Mutating a nanobody against a SET domain lysine methyltransferase

The target is a SET domain-containing protein-lysine N-methyltransferase from Ignavibacteriota, possibly one domain of a larger protein. The site includes a helical stretch carrying Tyr125, Trp126, Ala128, Leu129 and Glu130, and the loops on either side of it. It extends over strand residues Gln64 and Phe70 to Ala48, Leu51 and Asp52.

Target sequence: MKSLDKGWEDKFVIKKSKIKGAGKGVFATKEIKKGEHIGYYTGKAIKAKQLDKEPYISSLFILQITKNHFIYGEGKESNFVSFINHSNKPNAELIVSTRWKTGRIAAIRKIKPGEEIFYNYSDGYWKALEKTPG

The binder is a 121-residue nanobody, starting from this sequence: EVQLVESGGGLVQPGGSLRLSCAASGSISRIFVMAWYRQAPGKGRELVAGIVLNVYINYADSVKGRFTISRDNAKNTLYLQMNSLRPEDTAVYYCAFDAVDRSSGEVGSYWGQGTLVTVSS

Backbone model:
């Protein structure tokens, strides 16, 4: 899984986020074009039943792909993408494939060198709720 | 079985306040989303406010500064404090959770029955 984005260090660096209290973030070191692939969110695949147990129950690094497929974005199987922070004014988006069970980040506009990368963590969750009318 | 029960709706004058509550019961584990939606007669359901991953709060532009969403994680209860109410806030308000149901072993989306809020002079 980590090999999916071999050479990512060419265009990105992890350093202290511009968001106060957010810890580390991902920054572009070169221009990233609109629509350009940034990276796959990698990590151990886990099921919903495992979310009740450590280390998952307390983790903020859980990406939902399907109702019963999640990616745990910590540890040795994780990569730089799990350091990308949330914004309500993002410059990137999460693209989920339920068929391939992947999540990837792509730019939604041109990103200049020095800019921090953000996507909106909430958008996928709203879409999921709104597909299940009450 | 996971059930959501709203309370706190009613009739209120413009400028008034109401506090909605939503209590979750049943075999819920990890909660990813807690949200309030509303539906006015003849209109689609719209997001009012929500909490994602226990920390990311969103409000509809029409309610910012007037409504406050909060939760009590120990009680699996969601709240909506609605101040400075206007006639256009009249709607059925629904709570919704996106959470793991221990019995099914999967994430599900759960909706309450709704509570009517009427803002009229």
């Amino acid at each position: 899984m980590k090999s999916l984005d071999k050479g990512w260090e060419d265009k990105f660096v992890i350093k202290k986020s511009k968001i106060k209290g957010a810890g580390k973030g991902v920054f572009a070191t070169k221009e990233i074009k609109k629509g350009e692939h940034i990276g796959y969110y990698t990590g151990k695949a886990i099921k919903a039943k495992q979310l009740d147990k450590e280390p998952y129950i307390s983790s903020l690094f859980i990406l939902q792909i399907t109702k019963n497929h999640f990616i745990y974005g910590e540890g040795k199987e994780s990569n730089f993408v799990s350091f990308i922070n949330h914004s309500n004014k993002p410059n990137a988006e999460l693209i989920v494939s339920t068929r391939w069970k992947t999540g990837r980040i792509a730019a939604i506009r041109k990103i200049k060198p020095g800019e921090e990368i953000f996507y909106n963590y909430s958008d996928g969750y709203w879409k999921a709720l709104e597909k299940t009318p009450g | 079985e996971v059930q959501l029960v709203e309370s706190g709706g009613g009739l209120v004058q413009p400028g008034g306040s109401l506090r909605l509550s939503c209590a979750a019961s049943g075999s819920i584990s990890r909660i990813f989303v807690m949200a309030w939606y509303r539906q006015a007669p003849g209109k689609g359901r719209e997001l009012v406010a929500g909490i994602v991953l226990n920390v990311y709060i969103n409000y509809a532009d029409s309610v910012k500064g007037r409504f406050t969403i909060s939760r009590d994680n120990a009680k699996n209860t969601l709240y909506l404090q609605m101040n400075s109410l206007r006639p256009e806030d009249t709607a059925v308000y629904y709570c919704a959770f996106d959470a793991v149901d221990r019995s099914s072993g999967e994430v599900g989306s759960y909706w309450g029955q709704g509570t009517l809020v009427t803002v009229s002079s």

Residues are numbered sequentially along each chain, without an antibody numbering scheme. All structures and binding outcomes here are computational estimates, and none has been measured. Each step mutates the best design so far, called the reference, and is compared with it. Mutated residues always belong to the nanobody.

Val55→Arg, in CDR2, outperforms the starting design in silico. The valine has no consistent contact with the target, and the arginine only grazes the target's Leu60. A charged side chain may suit this peripheral position better than a hydrophobic one, but so faint a contact does not explain the gain. Arg55 joins the reference.

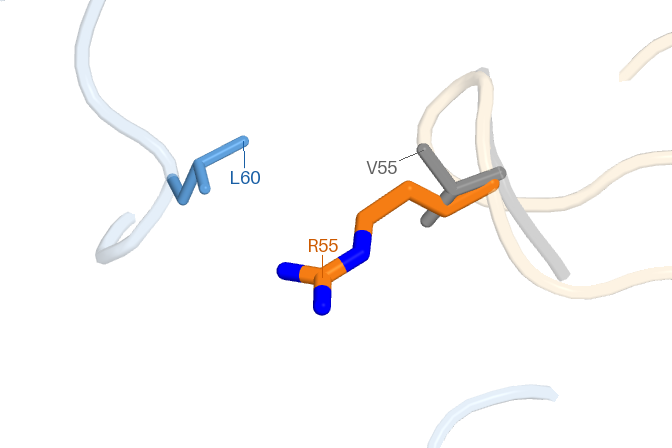
Val55→Arg beside the target's Leu60, with the old side chain in gray, the new one in orange and target residues in blue. Dashes in these pictures mark polar contacts in a single prediction; a bond that most other predictions lack is treated as absent in the text.

The next step combines Asn58→Asp in CDR2 with Val100→Leu and Ser109→Thr in CDR3, and it underperforms in silico. In the reference, Asn58 brushes the target's Asn88 and Trp126, Val100 rests on its Ala48, and Ser109 hydrogen-bonds to its Thr132. The variant cannot be placed reliably, so the added charge and the two larger side chains all remain suspects. The reference is unchanged.

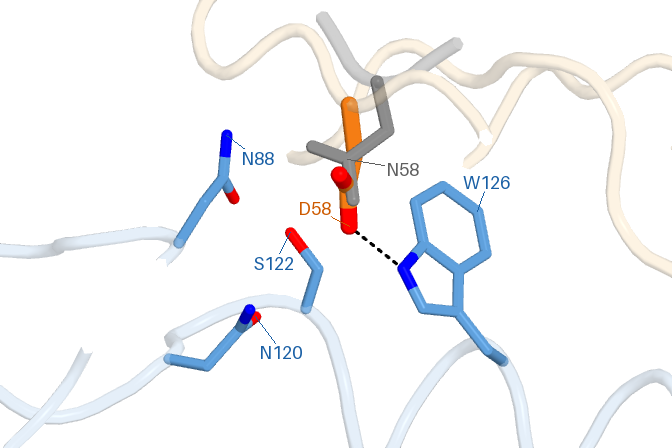
Asn58→Asp with the target's Asn88, Asn120, Ser122 and Trp126.

Arg30→Tyr in CDR1, together with Asp98→Glu and Arg102→Gly in CDR3, is predicted to be damaging. Arg30 hydrogen-bonds to the target backbone at Tyr56 and Ile57, Asp98 lies against the target's Leu129, and Arg102 forms a salt bridge with its Asp52. Glycine cannot make that bridge, and tyrosine has fewer hydrogen-bond donors than arginine. Either could matter, but the model settles on no clear pose and the three are dropped together.

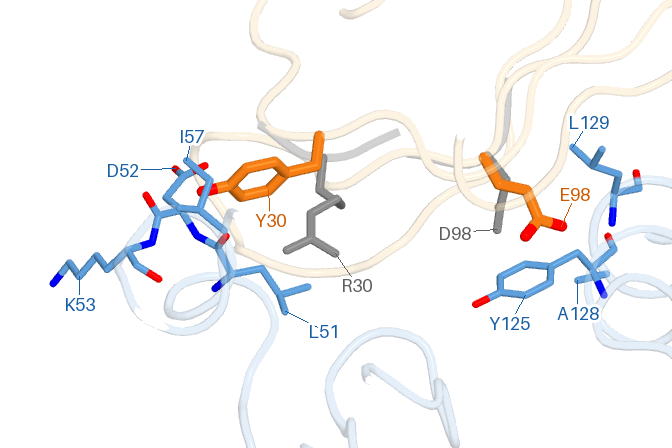
Arg30→Tyr and Asp98→Glu, laid onto the earlier pose, near target residues including Asp52, Ile57 and Leu129.

Ala35→Ile, in CDR1, underperforms badly in silico. The alanine's methyl group sits directly against the target's Trp126, and with isoleucine there is no dependable binding pose. The likely reason is that the tryptophan already fills this space, leaving no room for a branched side chain. Ala35 stays.

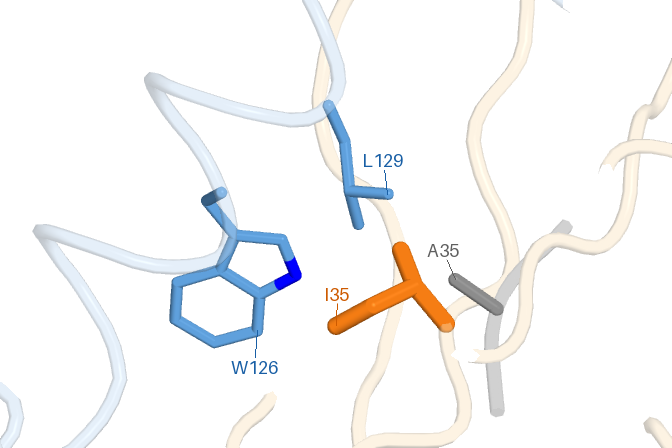
Ala35→Ile with the target's Trp126 and Leu129.

Val52→Leu, in CDR2, is predicted to be strongly damaging. Valine nestles among the target's Ser122, Tyr125 and Trp126, whereas the leucine variant finds no convincing placement. Both residues are hydrophobic, so shape is the probable issue: leucine branches farther from the backbone and may fit this spot poorly. The mutation is discarded.

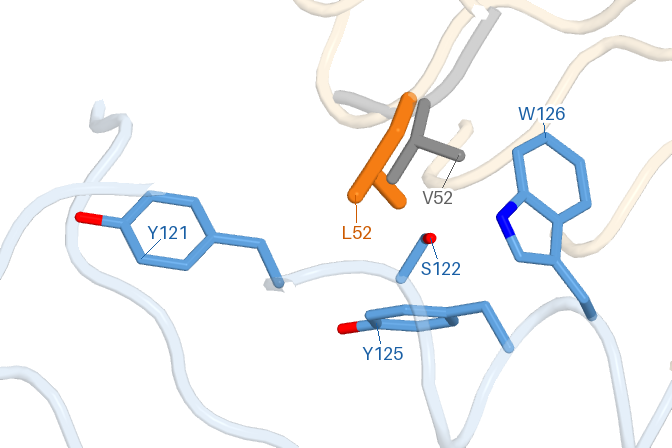
Val52→Leu with the target's Tyr121, Ser122, Tyr125 and Trp126.

With Asp98→Tyr, in CDR3, the design outperforms the reference by a wide margin in silico. Aspartate only leans on the target's Leu129. Tyrosine packs against Gln64, Tyr125, Ala128 and Leu129 of the target and also hydrogen-bonds to Gln64. This looks like a good chemical match, with a ring covering a mostly nonpolar patch and a hydroxyl available for the polar residue at its edge. Nearby, the nanobody's Tyr37 gains contact with Leu129, and its Ser109 trades the bond to Thr132 for one to the Leu129 backbone. Tyr98 is carried forward.

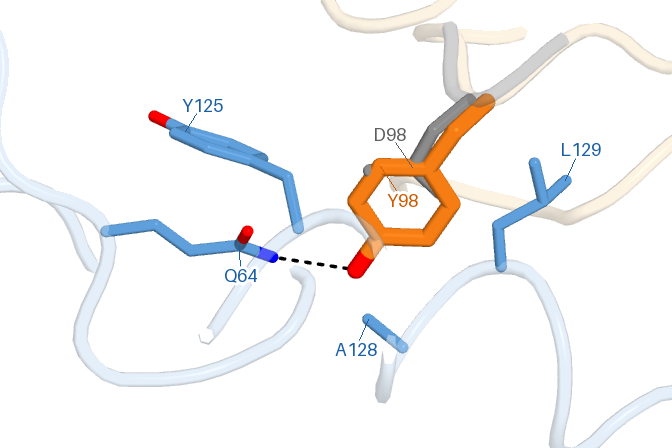
Asp98→Tyr with the target's Gln64, Tyr125, Ala128 and Leu129.

Tyr98→Glu then underperforms the new reference severely in silico. It removes the ring that spans the target's Gln64, Tyr125, Ala128 and Leu129, and no trustworthy pose remains. Glutamate could in principle hydrogen-bond to a glutamine, but it probably covers the patch poorly and brings a charge that is costly to bury. Tyr98 is retained.

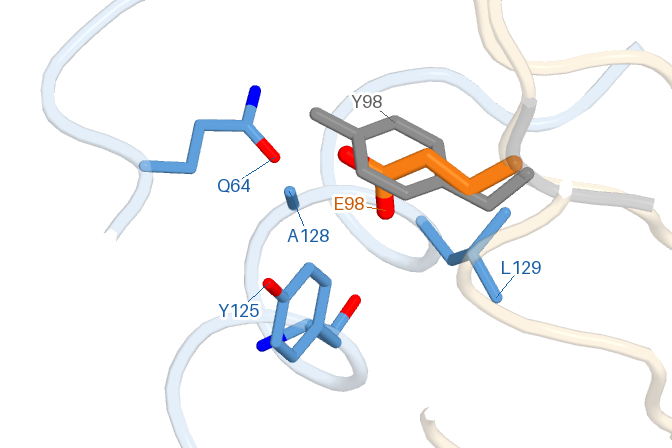
Tyr98→Glu with the target's Gln64, Tyr125, Ala128 and Leu129.

Gly50→Phe, in CDR2, is predicted to be very damaging. The glycine only just reaches the target's Trp126, while the phenylalanine packs on its Ser122. New contacts appear elsewhere, including a hydrogen bond from the nanobody's Asn58 to the target's Asn88. However, the nanobody's Val33 and Ala35 both lose Trp126, and its Tyr37 loses Leu129. The apparent gap at Gly50 seems to be space the tryptophan needs, so the glycine stays.

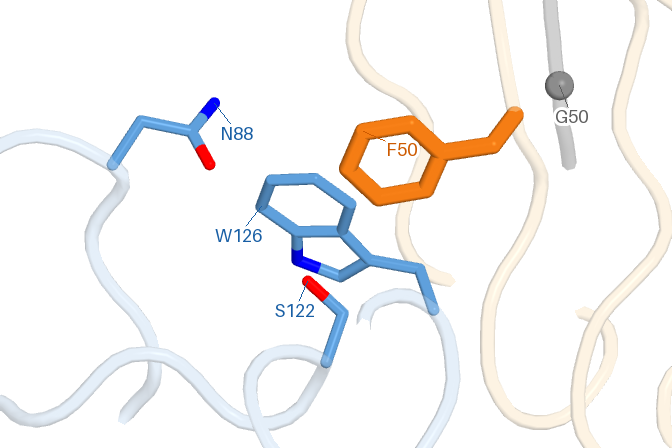
Gly50→Phe with the target's Asn88, Ser122 and Trp126.

Three CDR2 mutations, Val52→Glu, Leu53→Pro and Tyr56→Arg, are together predicted to be advantageous. Glu52 gives up valine's contact with the target's Tyr125, but keeps those with Ser122 and Trp126 and now hydrogen-bonds to both. Pro53 keeps leucine's contact with the target's Tyr125 and lets go of its Tyr121. Arg56 also leaves Tyr121, stays against the target's His86, and adds hydrogen bonds to His86 and Ser122.

The loop thus exchanges some packing for a polar network, which plausibly suits a surface offering a serine hydroxyl, a histidine and an indole NH. Elsewhere, the nanobody's Tyr37 picks up the target's Trp126 and its Asn54 reaches Leu60, while its Val33 and Ser109 lose a contact and a backbone bond, respectively, with Leu129. This step cannot apportion the credit, and all three mutations enter the reference.

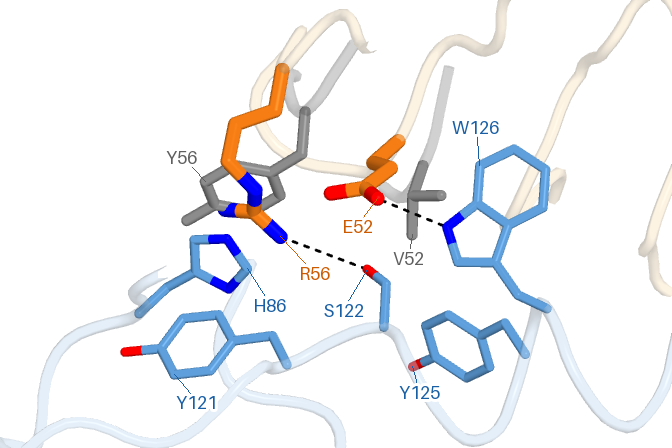
Val52→Glu and Tyr56→Arg with the target's His86, Tyr121, Ser122, Tyr125 and Trp126.

Phe32→Leu and Val33→Ser in CDR1, with Gly105→Ala in CDR3, underperform heavily in silico. Phe32 normally bridges the target's Leu51, Phe70 and Tyr125, Val33 lies on its Tyr125 and Trp126, and Gly105 skims its Ala48, Lys49 and Asn68. The variant has no well-defined pose. Shrinking one central hydrophobic residue and making its neighbor polar is a plausible cause, though the alanine could also contribute. None is kept.

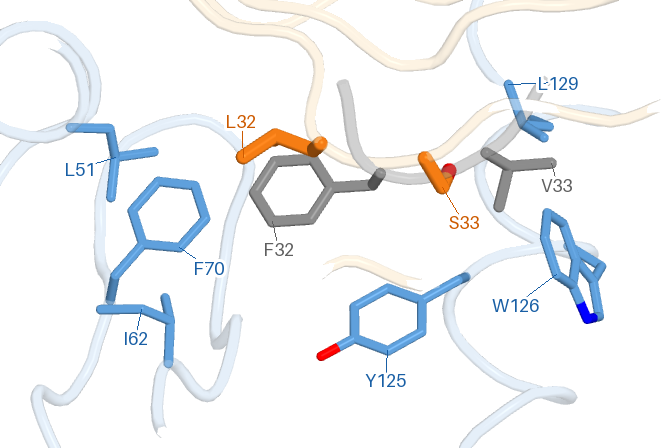
Phe32→Leu and Val33→Ser near target residues including Leu51, Phe70, Tyr125 and Trp126.

Another step joins Phe32→Gln, Glu52→Val and, in CDR3, Ala96→Ser, and is predicted to be highly damaging. It puts polar groups where Phe32 meets the target's Leu51, Phe70 and Tyr125, and where Ala96 meets its Leu129. It also removes the groups through which Glu52 bonds to the target's Ser122 and Trp126. The complex is too uncertain to show which change matters most, and the reference stands.

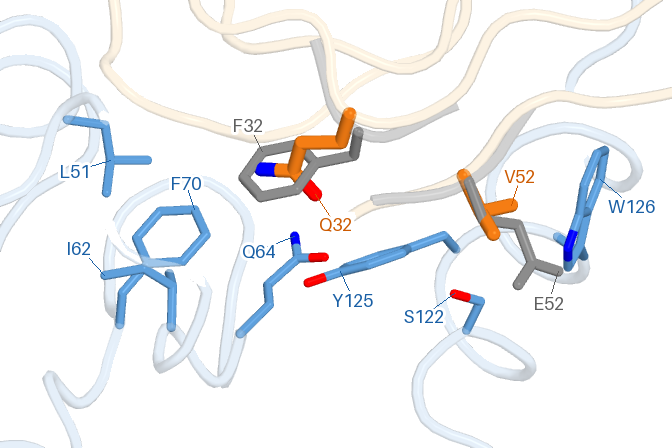
Glu52→Val and Phe32→Gln, laid onto the earlier pose, near target residues including Phe70, Ser122, Tyr125 and Trp126.

Tyr98→Asn falls far short of the reference in silico. Asparagine touches only the target's Leu129, much as the original aspartate did, losing the Gln64 hydrogen bond and the rest of tyrosine's packing. The nanobody's Val107 comes into contact with Gln64, but its Pro53 slips off the target's Tyr125. Since a neutral residue also does poorly, tyrosine's advantage probably lies in its ring and reach, beyond simply removing a charge. Tyr98 remains.

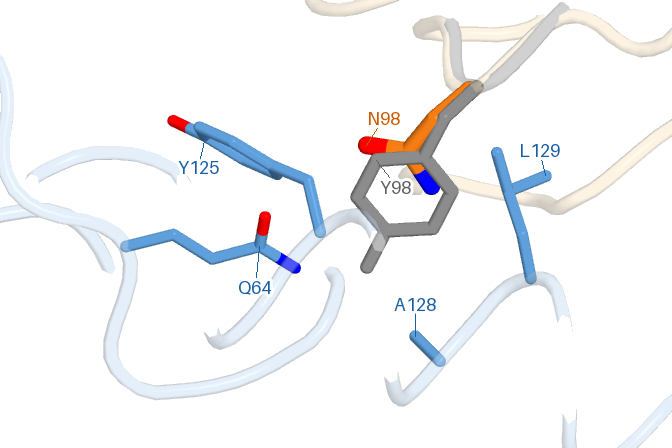
Tyr98→Asn with the target's Gln64, Tyr125, Ala128 and Leu129.

For Ser109→Ile, the predicted effect is severely damaging. In the current reference, serine hydrogen-bonds to the target's Ala128 backbone and Thr132 while touching Leu129. Isoleucine packs against all three but makes neither bond. The nanobody also loses the Tyr37 bond to the target's Glu130, the Ala96 contact with Leu129 and the Tyr98 contact with Ala128. A small hydroxyl side chain appears to suit the end of this helix better than hydrophobic bulk, and Ser109 is kept.

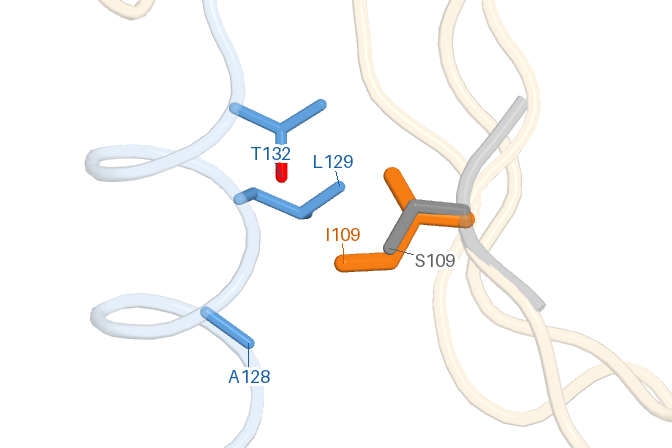
Ser109→Ile with the target's Ala128, Leu129 and Thr132.

Glu52→Thr markedly underperforms in silico. Threonine still touches the target's Ser122 and Trp126 but hydrogen-bonds to neither, presumably because it is too short. New packing elsewhere, of the nanobody's Arg30 and Phe32 on the target's Ile62 and of its Asn54 on Tyr121, does not compensate. The reference keeps Glu52.

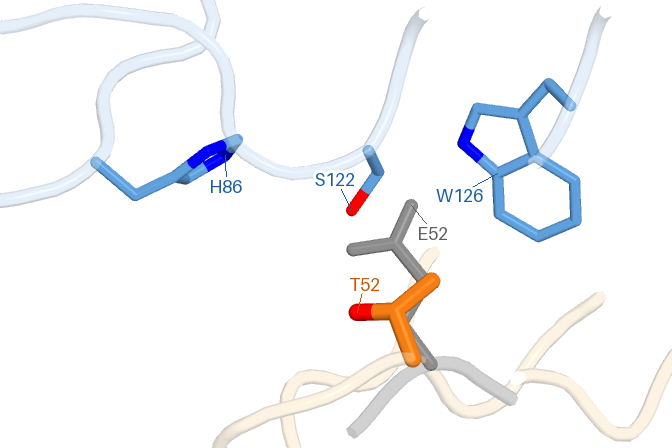
Glu52→Thr with the target's His86, Ser122 and Trp126.

Glu52→Asn is also predicted to be strongly damaging. Asparagine preserves hydrogen bonds to both Ser122 and Trp126 of the target, though it no longer packs on Ser122, and the nanobody's Tyr37 loses Trp126. These modest changes do not fully account for the drop. Glutamate's length or charge may matter, perhaps alongside the nanobody's Arg56, which shares Ser122 as a partner. Glu52 stays again.

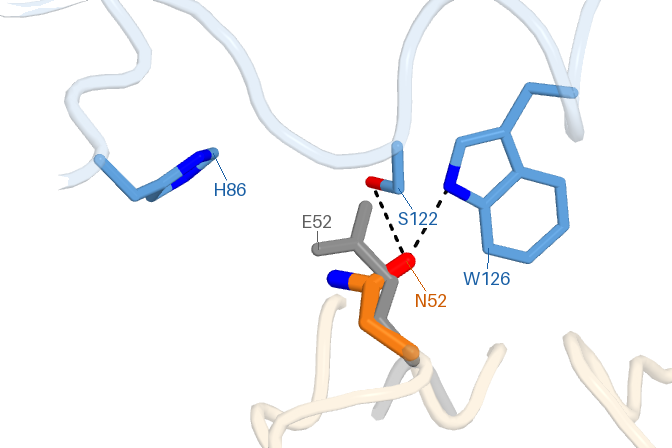
Glu52→Asn with the target's His86, Ser122 and Trp126.

The combination of Pro53→Met in CDR2 with Phe97→Asn and Ser109→Tyr in CDR3 underperforms greatly in silico. In the reference, Pro53 rests on the target's Tyr125, Phe97 has only a glancing contact with its Leu129, and Ser109 bonds to its Ala128 and Thr132. No credible pose emerges. Bulk at position 109 would fit the isoleucine result, but the other mutations could disturb their loops as well. All three are set aside.

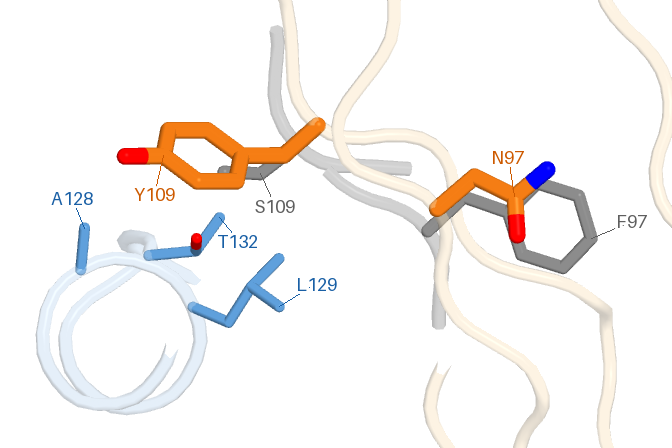
Ser109→Tyr and Phe97→Asn with the target's Ala128, Leu129 and Thr132.

Val100→Met is predicted to be damaging. Methionine keeps valine's contact with the target's Ala48 and extends to its Asp52. Meanwhile, the nanobody's Ser29 loses Asp52, its Val107 stops packing on Lys67, and its Tyr37 loses Trp126. The longer side chain may nudge the interface out of place while gaining only an acidic neighbor that suits it poorly. Valine is retained.

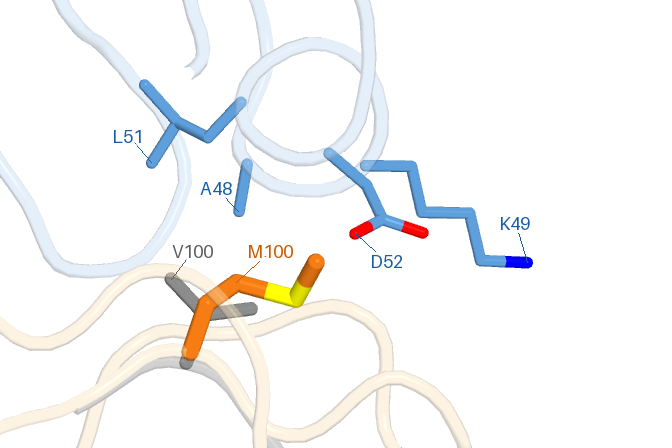
Val100→Met with the target's Ala48, Lys49, Leu51 and Asp52.

Tyr98→Glu, now tried with the remodeled CDR2, again underperforms by a large margin in silico. Without tyrosine's bond to the target's Gln64 and its packing on Tyr125, Ala128 and Leu129, the model cannot place the nanobody with confidence. The CDR2 network evidently does not make up for this substitution, and the reference holds.

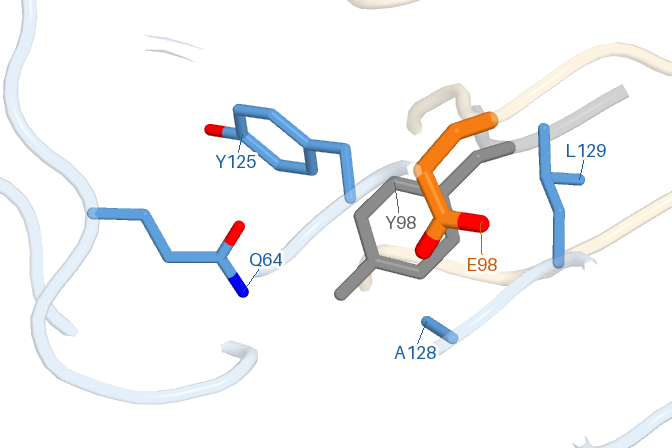
Tyr98→Glu with the target's Gln64, Tyr125, Ala128 and Leu129.

The best design overall carries Val52→Glu, Leu53→Pro, Val55→Arg, Tyr56→Arg and Asp98→Tyr. It far outperforms the starting nanobody in silico, and its interface is predicted with confidence.

Final sequence: EVQLVESGGGLVQPGGSLRLSCAASGSISRIFVMAWYRQAPGKGRELVAGIEPNRRINYADSVKGRFTISRDNAKNTLYLQMNSLRPEDTAVYYCAFYAVDRSSGEVGSYWGQGTLVTVSS

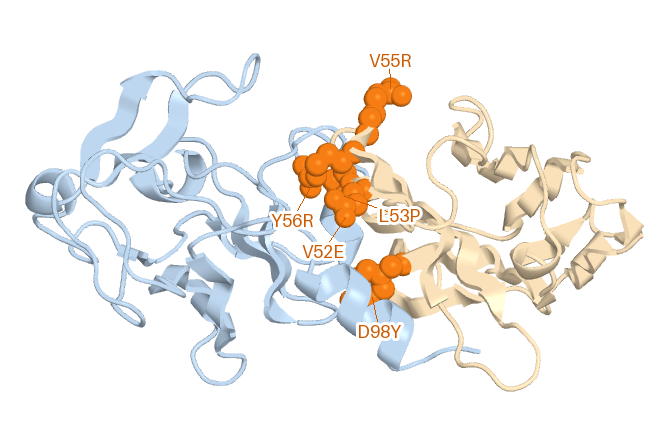
The whole final complex, with the target in pale blue, the nanobody in pale orange and side chains that differ from the start as orange spheres.

The predictions favor a binder that fits closely around the target's Tyr125, Trp126 and Leu129. On the nanobody, that means tyrosine at 98 to cover the nonpolar patch and bond to the target's Gln64, with Gly50 and Ala35 kept small beside Trp126. They favor glutamate at 52, in the company of Pro53 and Arg56, for bonding to the target's Ser122, Trp126 and His86. They also favor serine at 109, compact valine at 100 and, for less clear reasons, arginine at 55.

The nanobody's hydrophobic Phe32, Val33 and Ala96, and its Arg30 and Arg102, look worth preserving, although they were only changed in combinations. Its framework residues Tyr37, Leu47 and Trp111 also contact the target but were never varied. The predictions argue against bulk at 35, 50, 100 and 109, acidic or small polar residues at 98, and shorter substitutes for Glu52.